Q: The surface this binder covers is a pair of helices and their neighboring loops, on a Bacteroidia protein with a dinitrogenase iron-molybdenum cofactor biosynthesis domain.

The target is: MSNLKNQKKHHPMKVAITSSGKELTSLPDKRFGRCNCFVIYDTESDSVEVVDNPSRDYNEGAGPAAMQLIASKGAGKIITGHLGGKAASVAKQLGIEMTPLDDNQRSVEEVIQMIKQNS

The starting binder, 75 residues long, is: SPPETPAEEADNEALMKSFPLPPSMVDAFVYYAENGTAPPDPPPGVSKEEYEKFKEKMARFFALMKKRAEARAAQ

Backbone model:
């Protein structure tokens, strides 16, 4: 018997979106570890935090470092283009879900509206 | 999971402010994520004392992230 009371969660979750700029009208960045910045959307408070990405300038290890950074901001989900193998391993261990960006050329604010419609 | 107390919240906030990872620690962090324990030796250029403190931070960080991930799944 599955435990139905734990199957679907809509509790507080922050979603990290990789962004090409600091404005919500910016397009998302398809890169994860080297993205320009992160937009952290808090689904409970309906608030946004824009977080600079210092790992974009690392010679190596940008993905795992970026994953640690967004985890430290409380993100439980990321929306981005691709994860490298090491970043994916870290995400799995931290319990962070990854959803790929779609092809629709939506701005970050439009991505946020889709999150709100689906919650 | 029970709510964090004010003392726990302060400790966890201080932990989070000690990140993001410096480049010198990234491989150790990935190793910890994959193996559940830190590499036995410090990375090049990192003193034994500095590495012991970092290992304590890694253990606390992964434990906290596991607790929070379980809370998300349970609710």
């Amino acid at each position: 018997m599955s435990n139905l009371k734990n199957q679907k969660k809509h509790h507080p979750m922050k979603v990290a979106i990789t962004s090409s700029g600091k404005e919500l009208t910016s397009l998302p960045d398809k890169r994860f570890g080297r993205c320009n910045c992160f937009v952290i959307y808090d689904t409970e408070s309906d608030s946004v935090e824009v977080v600079d990405n210092p790992s974009r300038d690392y010679n190596e290890g940008a993905g795992p470092a970026a994953m640690q950074l967004i985890a430290s901001k409380g993100a439980g989900k990321i929306i981005t283009g691709h994860l490298g193998g090491k970043a994916a391993s870290v995400a799995k261990q931290l319990g962070i879900e990854m959803t790929p960006l779609d092809d629709n050329q939506r701005s970050v604010e439009e991505v946020i509206q889709m999150i709100k419609q689906n919650s | 999971s029970p709510p964090e107390t004010p003392a726990e919240e302060a400790d966890n906030e201080a932990l989070m402010k000690s990140f993001p990872l410096p480049p010198s620690m990234v491989d150790a962090f990935v190793y910890y994520a994959e193996n559940g324990t830190a590499p036995p030796d410090p990375p090049p250029g990192v003193s034994k004392e500095e590495y012991e403190k970092f290992k304590e931070k890694m253990a606390r960080f992964f434990a906290l992230m596991k607790k929070r991930a379980e809370a998300r799944a349970a609710q």

How do they meet?

A: The binder's second and third helices lie against target residues including P64, Q68, V90 and L94. Its first helix reaches target S72, and the following loop reaches target Y58. All structures and binding effects here are computed, not measured in a laboratory. Each design is compared with the parent, the best one so far.

Q: V to Y at position 30, with A to S at position 74: keep or toss?

A: Toss; predicted binding worsens. On the second helix, V30 rests against target P64 and K86, and tyrosine retains both while adding V90. Position 74 has no lasting target contact either way. The ring may be too bulky, but neither swap is tested alone.

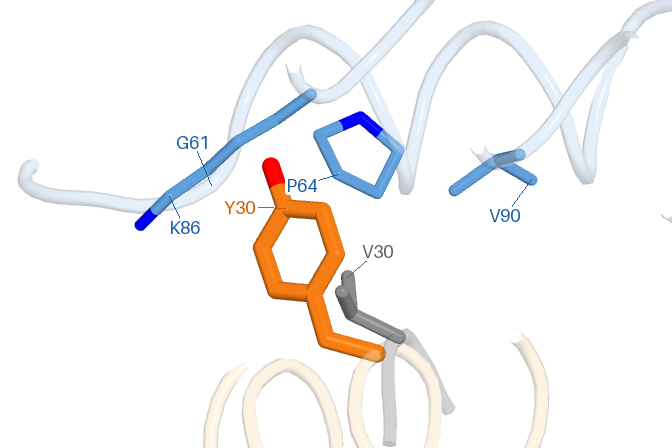
V to Y at position 30 beside target P64, K86 and V90, with the old side chain gray, the new one orange and the target's residues blue. Each close-up shows one of several predicted models, with close polar atoms joined by dashes; the discussion ignores those that don't recur across predictions.

Q: Would F to T at position 61 help or hurt?

A: Hurt, by prediction. From the third helix, F61 lies against target Q68, S72 and L94. Threonine only grazes Q68, and is probably too short to cover this patch.

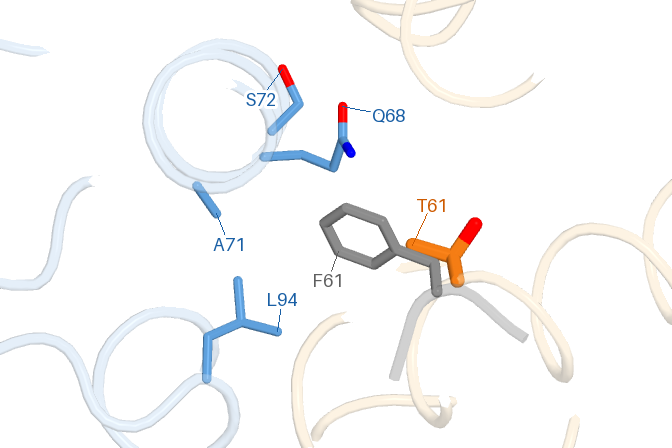
F to T at position 61, with target Q68, A71, S72 and L94.

Q: Does F to H at position 19, with F to I at position 61, outperform the parent?

A: No, it is predicted to underperform. In the binder's loop, histidine trades the old ring's packing on target Q68 for a hydrogen bond to it and contact with L69. Isoleucine only brushes target Q68 and L94, and binder R72 leaves target G76. Thinner packing at 61 is a plausible cause, though the swaps come together.

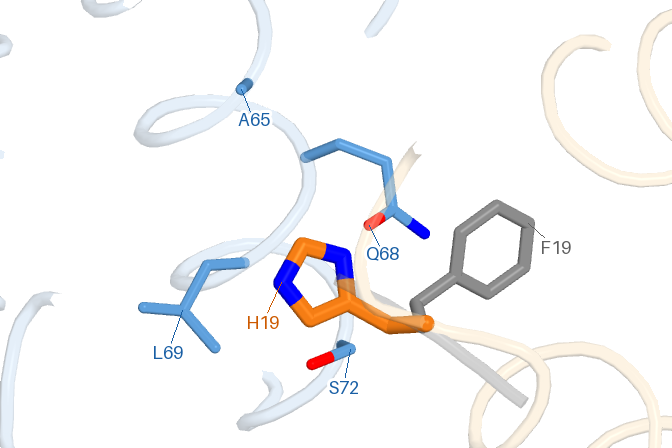
F to H at position 19, with target A65, Q68, L69 and S72.

Q: What's the verdict on F to A at position 61?

A: Unfavorable: weaker predicted binding. Alanine holds none of the ring's contacts with target Q68, S72 and L94. It is nonpolar, so hydrophobic character without reach seems insufficient here.

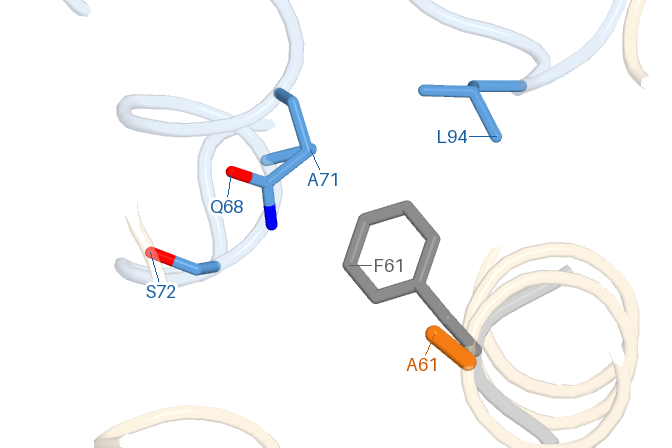
F to A at position 61, with target Q68, A71, S72 and L94.

Q: How would you describe the impact of F to M at position 19?

A: Positive in the prediction, so this becomes the parent. Packing on target Q68 gives way to a hydrogen bond from the binder's backbone. Binder E4 gains a hydrogen bond to target H11 and binder F61 reaches target A71, while binder R72 loses target G76. A flexible side chain may let the loop settle differently.

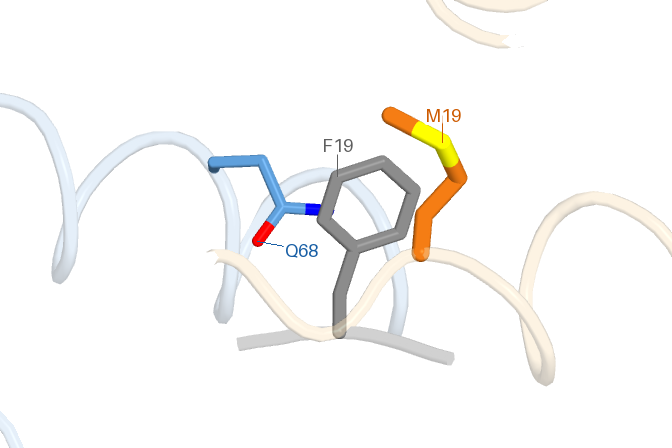
F to M at position 19, with target Q68.

Q: P to T at position 20, with M to Q at position 65: keep or toss?

A: Keep; predicted binding improves, and both swaps carry forward. Loop position 20 only skims target Q68 before and after. On the third helix, M65 lies against target A71 and L94; glutamine stays on L94 and hydrogen-bonds to the backbone of A71. Binder E4 and R68 lose target H11. An amide of similar length suits an exposed backbone, but the credit cannot be divided.

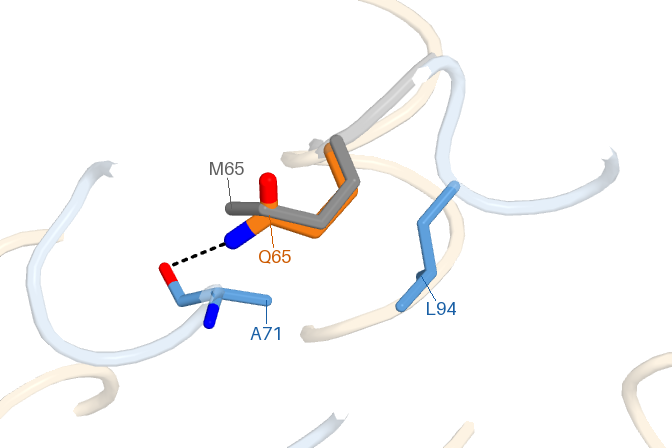
M to Q at position 65, with target A71 and L94.

Q: Would R to Q at position 72 help or hurt?

A: Neither, really, in the prediction, so the parent stays. Late in the third helix, R72 touches target G76 and hydrogen-bonds to the backbone of G95. Glutamine instead rests on target H11, with a backbone hydrogen bond, while binder A69 loses target G95. The new contacts may offset the old.

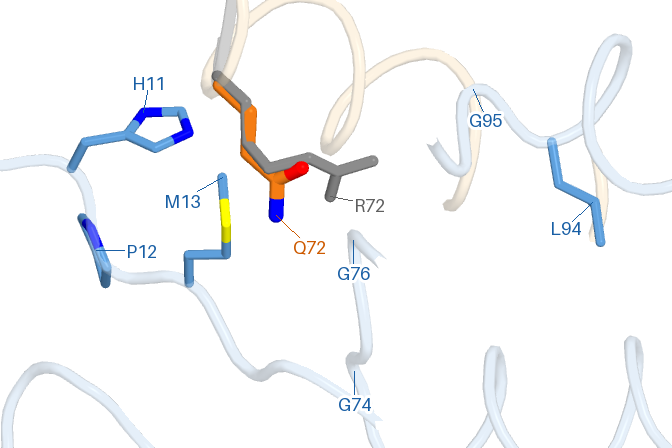
R to Q at position 72, with target H11, G76 and G95 among the nearby residues.

Q: Does M to L at position 16, with L to I at position 64, outperform the parent?

A: Yes, it is predicted to, and it becomes the new parent. On the first helix, leucine sits against target S72 just as methionine does, and position 64 stays off the target. Elsewhere, binder F29 gains packing on target V90, and binder E34 and R72 gain hydrogen bonds to target S89 and the L94 backbone. Binder M19, V26 and F61 lose links to target Q68, Y58 and S72, respectively. The pair may subtly reseat the helices.

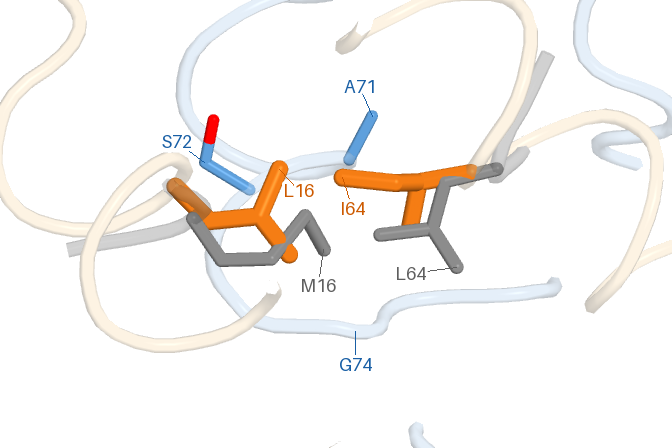
M to L at position 16 and L to I at position 64, with target A71, S72 and G74.

Q: What's the verdict on L to T at position 16, with L to K at position 21?

A: Very unfavorable: much weaker predicted binding, in a different pose. Threonine loses target S72. In the loop, L21 nestles against target A65 and Q68 and makes a backbone hydrogen bond to Y58; lysine gives up all of this and lies against target E60. A charged side chain probably suits leucine's site poorly, though both swaps may contribute.

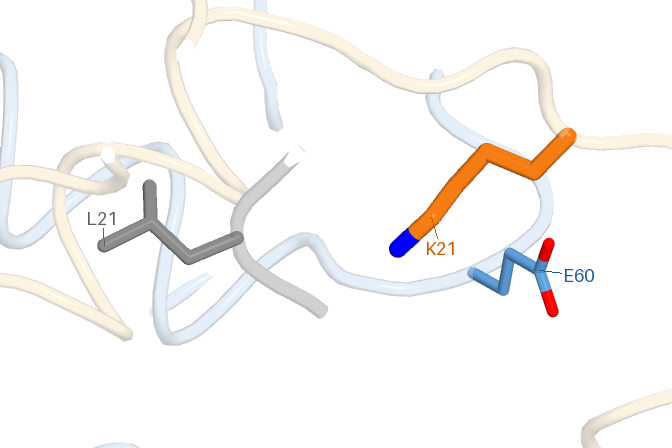
L to K at position 21 near target E60, with the old binder laid onto the new pose.

Q: How would you describe the impact of E to A at position 70?

A: Negligible, by prediction, and the parent stands. Neither side chain at this third-helix position steadily touches the target. Binder F29, E34 and F62 lose packing on target V90, S89 and Q93, respectively, apparently at little cost.

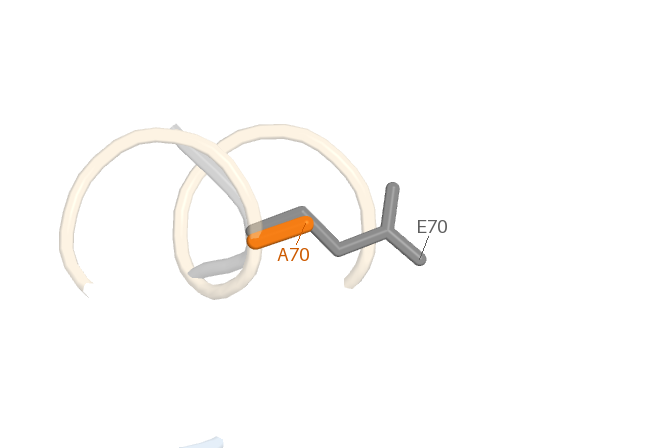
E to A at position 70, with no target residue close enough to draw.

Q: L to M at position 16, with A to E at position 71: keep or toss?

A: Toss; predicted binding worsens. Methionine still meets target S72, and glutamate grazes target H11 from a previously noncontacting spot on the third helix. Binder M19, V26 and F61 recover their earlier links, but binder F29 and E34 lose target V90 and S89. This partial reversal hints that leucine matters, although the added charge could also be responsible.

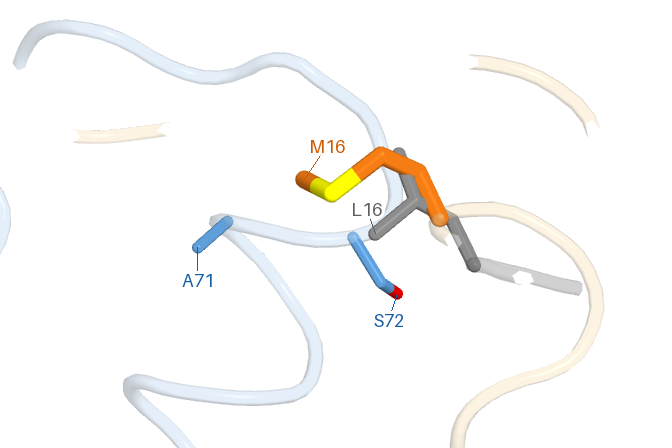
L to M at position 16, with target A71 and S72.

Q: Would L to F at position 16 help or hurt?

A: Hurt, according to the prediction. The ring still touches target S72, and binder R68 gains a hydrogen bond to the backbone of target A71. However, binder F61, F62 and Q75 come off target L94, Q93 and H10, respectively. The extra bulk may disturb how the third helix sits.

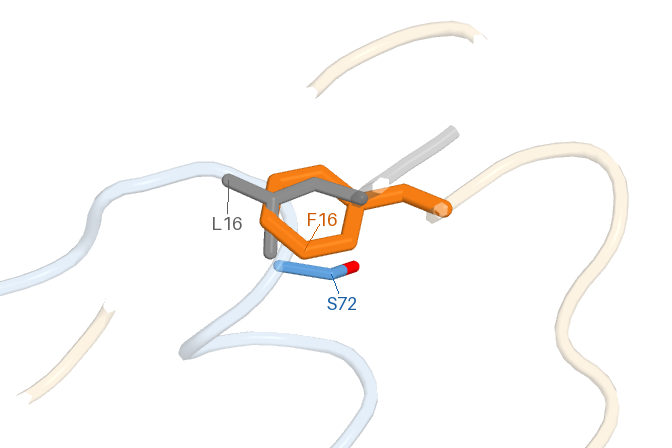
L to F at position 16, with target S72.

Q: Does P to D at position 23, with R to Q at position 72, outperform the parent?

A: No, it is expected to bind less well. On the second helix, aspartate keeps proline's contact with target Y58. Glutamine gives up arginine's hold on target G76 and the L94 and G95 backbone, only brushing target H10 through M13. Binder Q75 also loses target H10 and H11. Since the glutamine swap is neutral in an earlier parent, suspicion falls on aspartate beside an aromatic ring, but the changed background leaves this open.

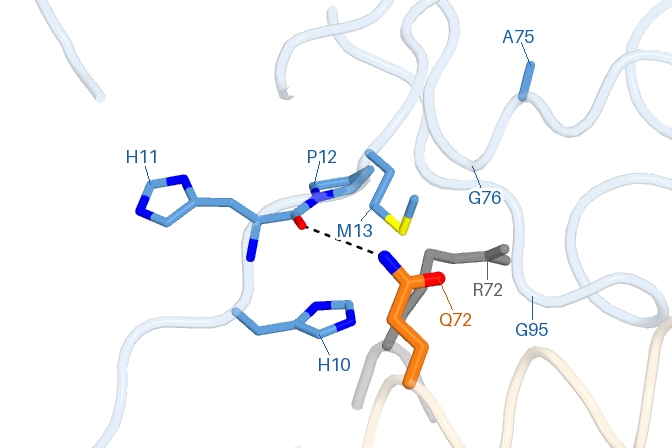
R to Q at position 72, with target H10 through M13, G76 and G95.

Q: What's the verdict on L to Y at position 21, with F to L at position 61?

A: Strongly unfavorable: far weaker predicted binding, with a shifted pose. Tyrosine lies on target Q68 and S72, abandoning A65 and the hydrogen bond to Y58. Leucine at 61 retains target A71 and L94 but loses Q68. Binder Q65 moves its backbone partner from target A71 to A75, and binder E34 leaves target S89. Tyrosine may be too large for leucine's site, though neither swap is isolated.

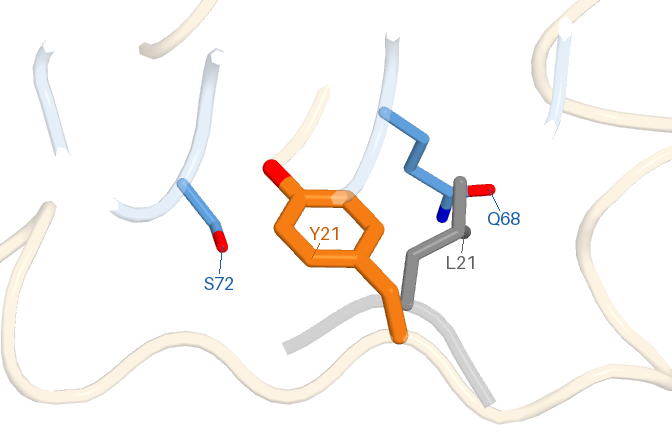
L to Y at position 21 near target Q68 and S72, with the old binder laid onto the new pose.

Q: How would you describe the impact of L to T at position 16 alone?

A: Negative in the prediction. Threonine scarcely reaches target S72, and binder F29 and Q65 lose target V90 and A71, even as binder M19, V26 and F61 regain old links. It is probably too short to replace leucine. The drop is smaller than with lysine also at 21, suggesting that lysine does harm of its own.

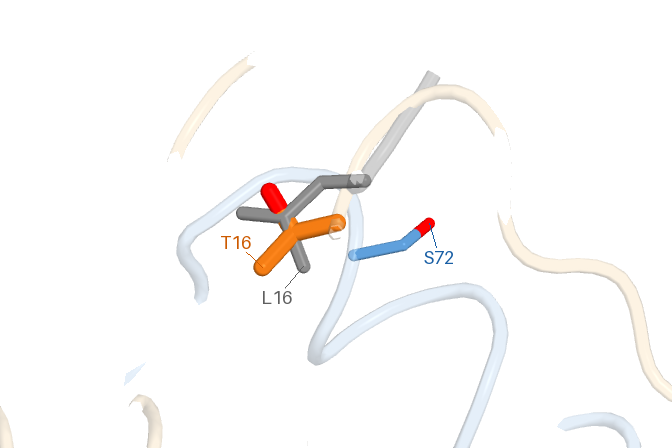
L to T at position 16, with target S72.

Q: M to F at position 19: keep or toss?

A: Either; predicted binding is about the same, so methionine stays. In this parent M19 only grazes target Q68, whereas phenylalanine packs against it and makes a backbone hydrogen bond. The contacts don't explain the tie, and methionine's earlier advantage may depend on the surrounding sequence.

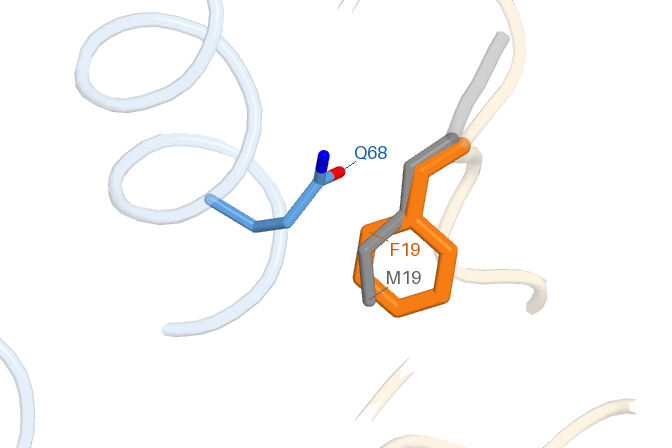
M to F at position 19, with target Q68.

Q: Would F to M at position 61, with Q to N at position 65, help or hurt?

A: Hurt, by prediction. Methionine keeps target Q68 and A71 but loses L94. Asparagine stays on target L94 but loses A71, including the hydrogen bond, perhaps because it is shorter than glutamine. Binder E34 and R72 also leave target S89 and G76. Either swap could account for the decline.

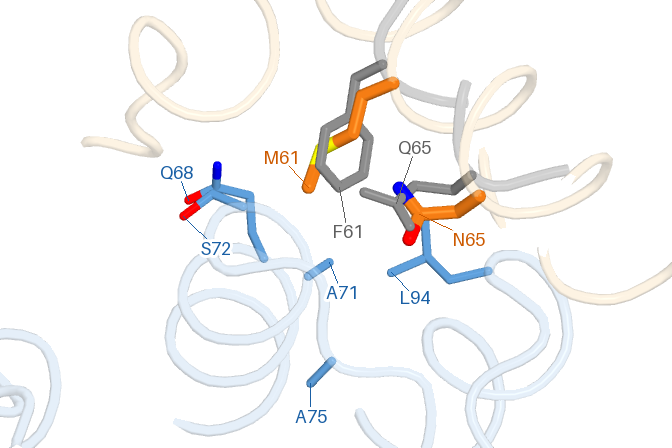
F to M at position 61 and Q to N at position 65, with target Q68, A71 and L94 among the nearby residues.

Q: Which design is best overall?

A: The one carrying L16, M19, T20, I64 and Q65. It is predicted to bind far better than the start, with a confidently modelled interface.

Its sequence is: SPPETPAEEADNEALLKSMTLPPSMVDAFVYYAENGTAPPDPPPGVSKEEYEKFKEKMARFFAIQKKRAEARAAQ

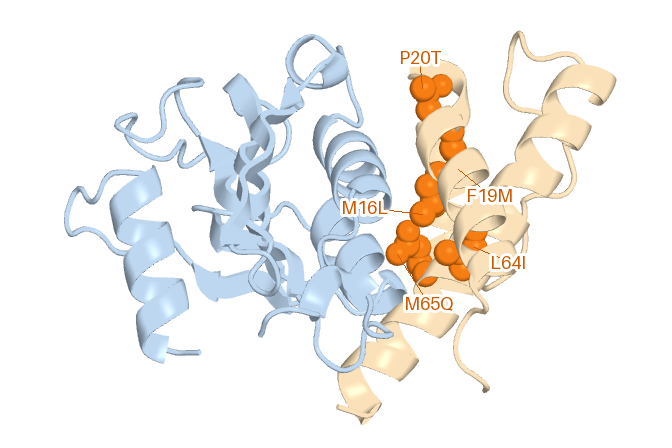
The final complex, with the target pale blue, the binder pale orange and side chains that differ from the start as orange spheres.

Q: What does this target want from a binder?

A: The predictions favor broad nonpolar coverage of its helices. Binder F61 supplies a large ring across target Q68, A71 and L94. Leucine is favored at 21, against target A65 and Q68, and at 16, against target S72. Binder P23, V26, F29, V30, A33 and F62 extend the coverage from target Y58 to L94, though none is tested alone.

Around that core, the best model uses polar side chains with enough reach: binder Q65 to the target's A71 backbone, binder R72 to its L94 and G95 backbone, and binder E34 to its S89. Binder position 70 tolerates alanine, and 19 accepts methionine or phenylalanine in this background.

The predictions argue against shrinking binder F61, and against threonine or phenylalanine at 16. Above all, they caution against lysine or tyrosine at 21, since both designs carrying those, each with another swap, move the binder and show the largest predicted losses.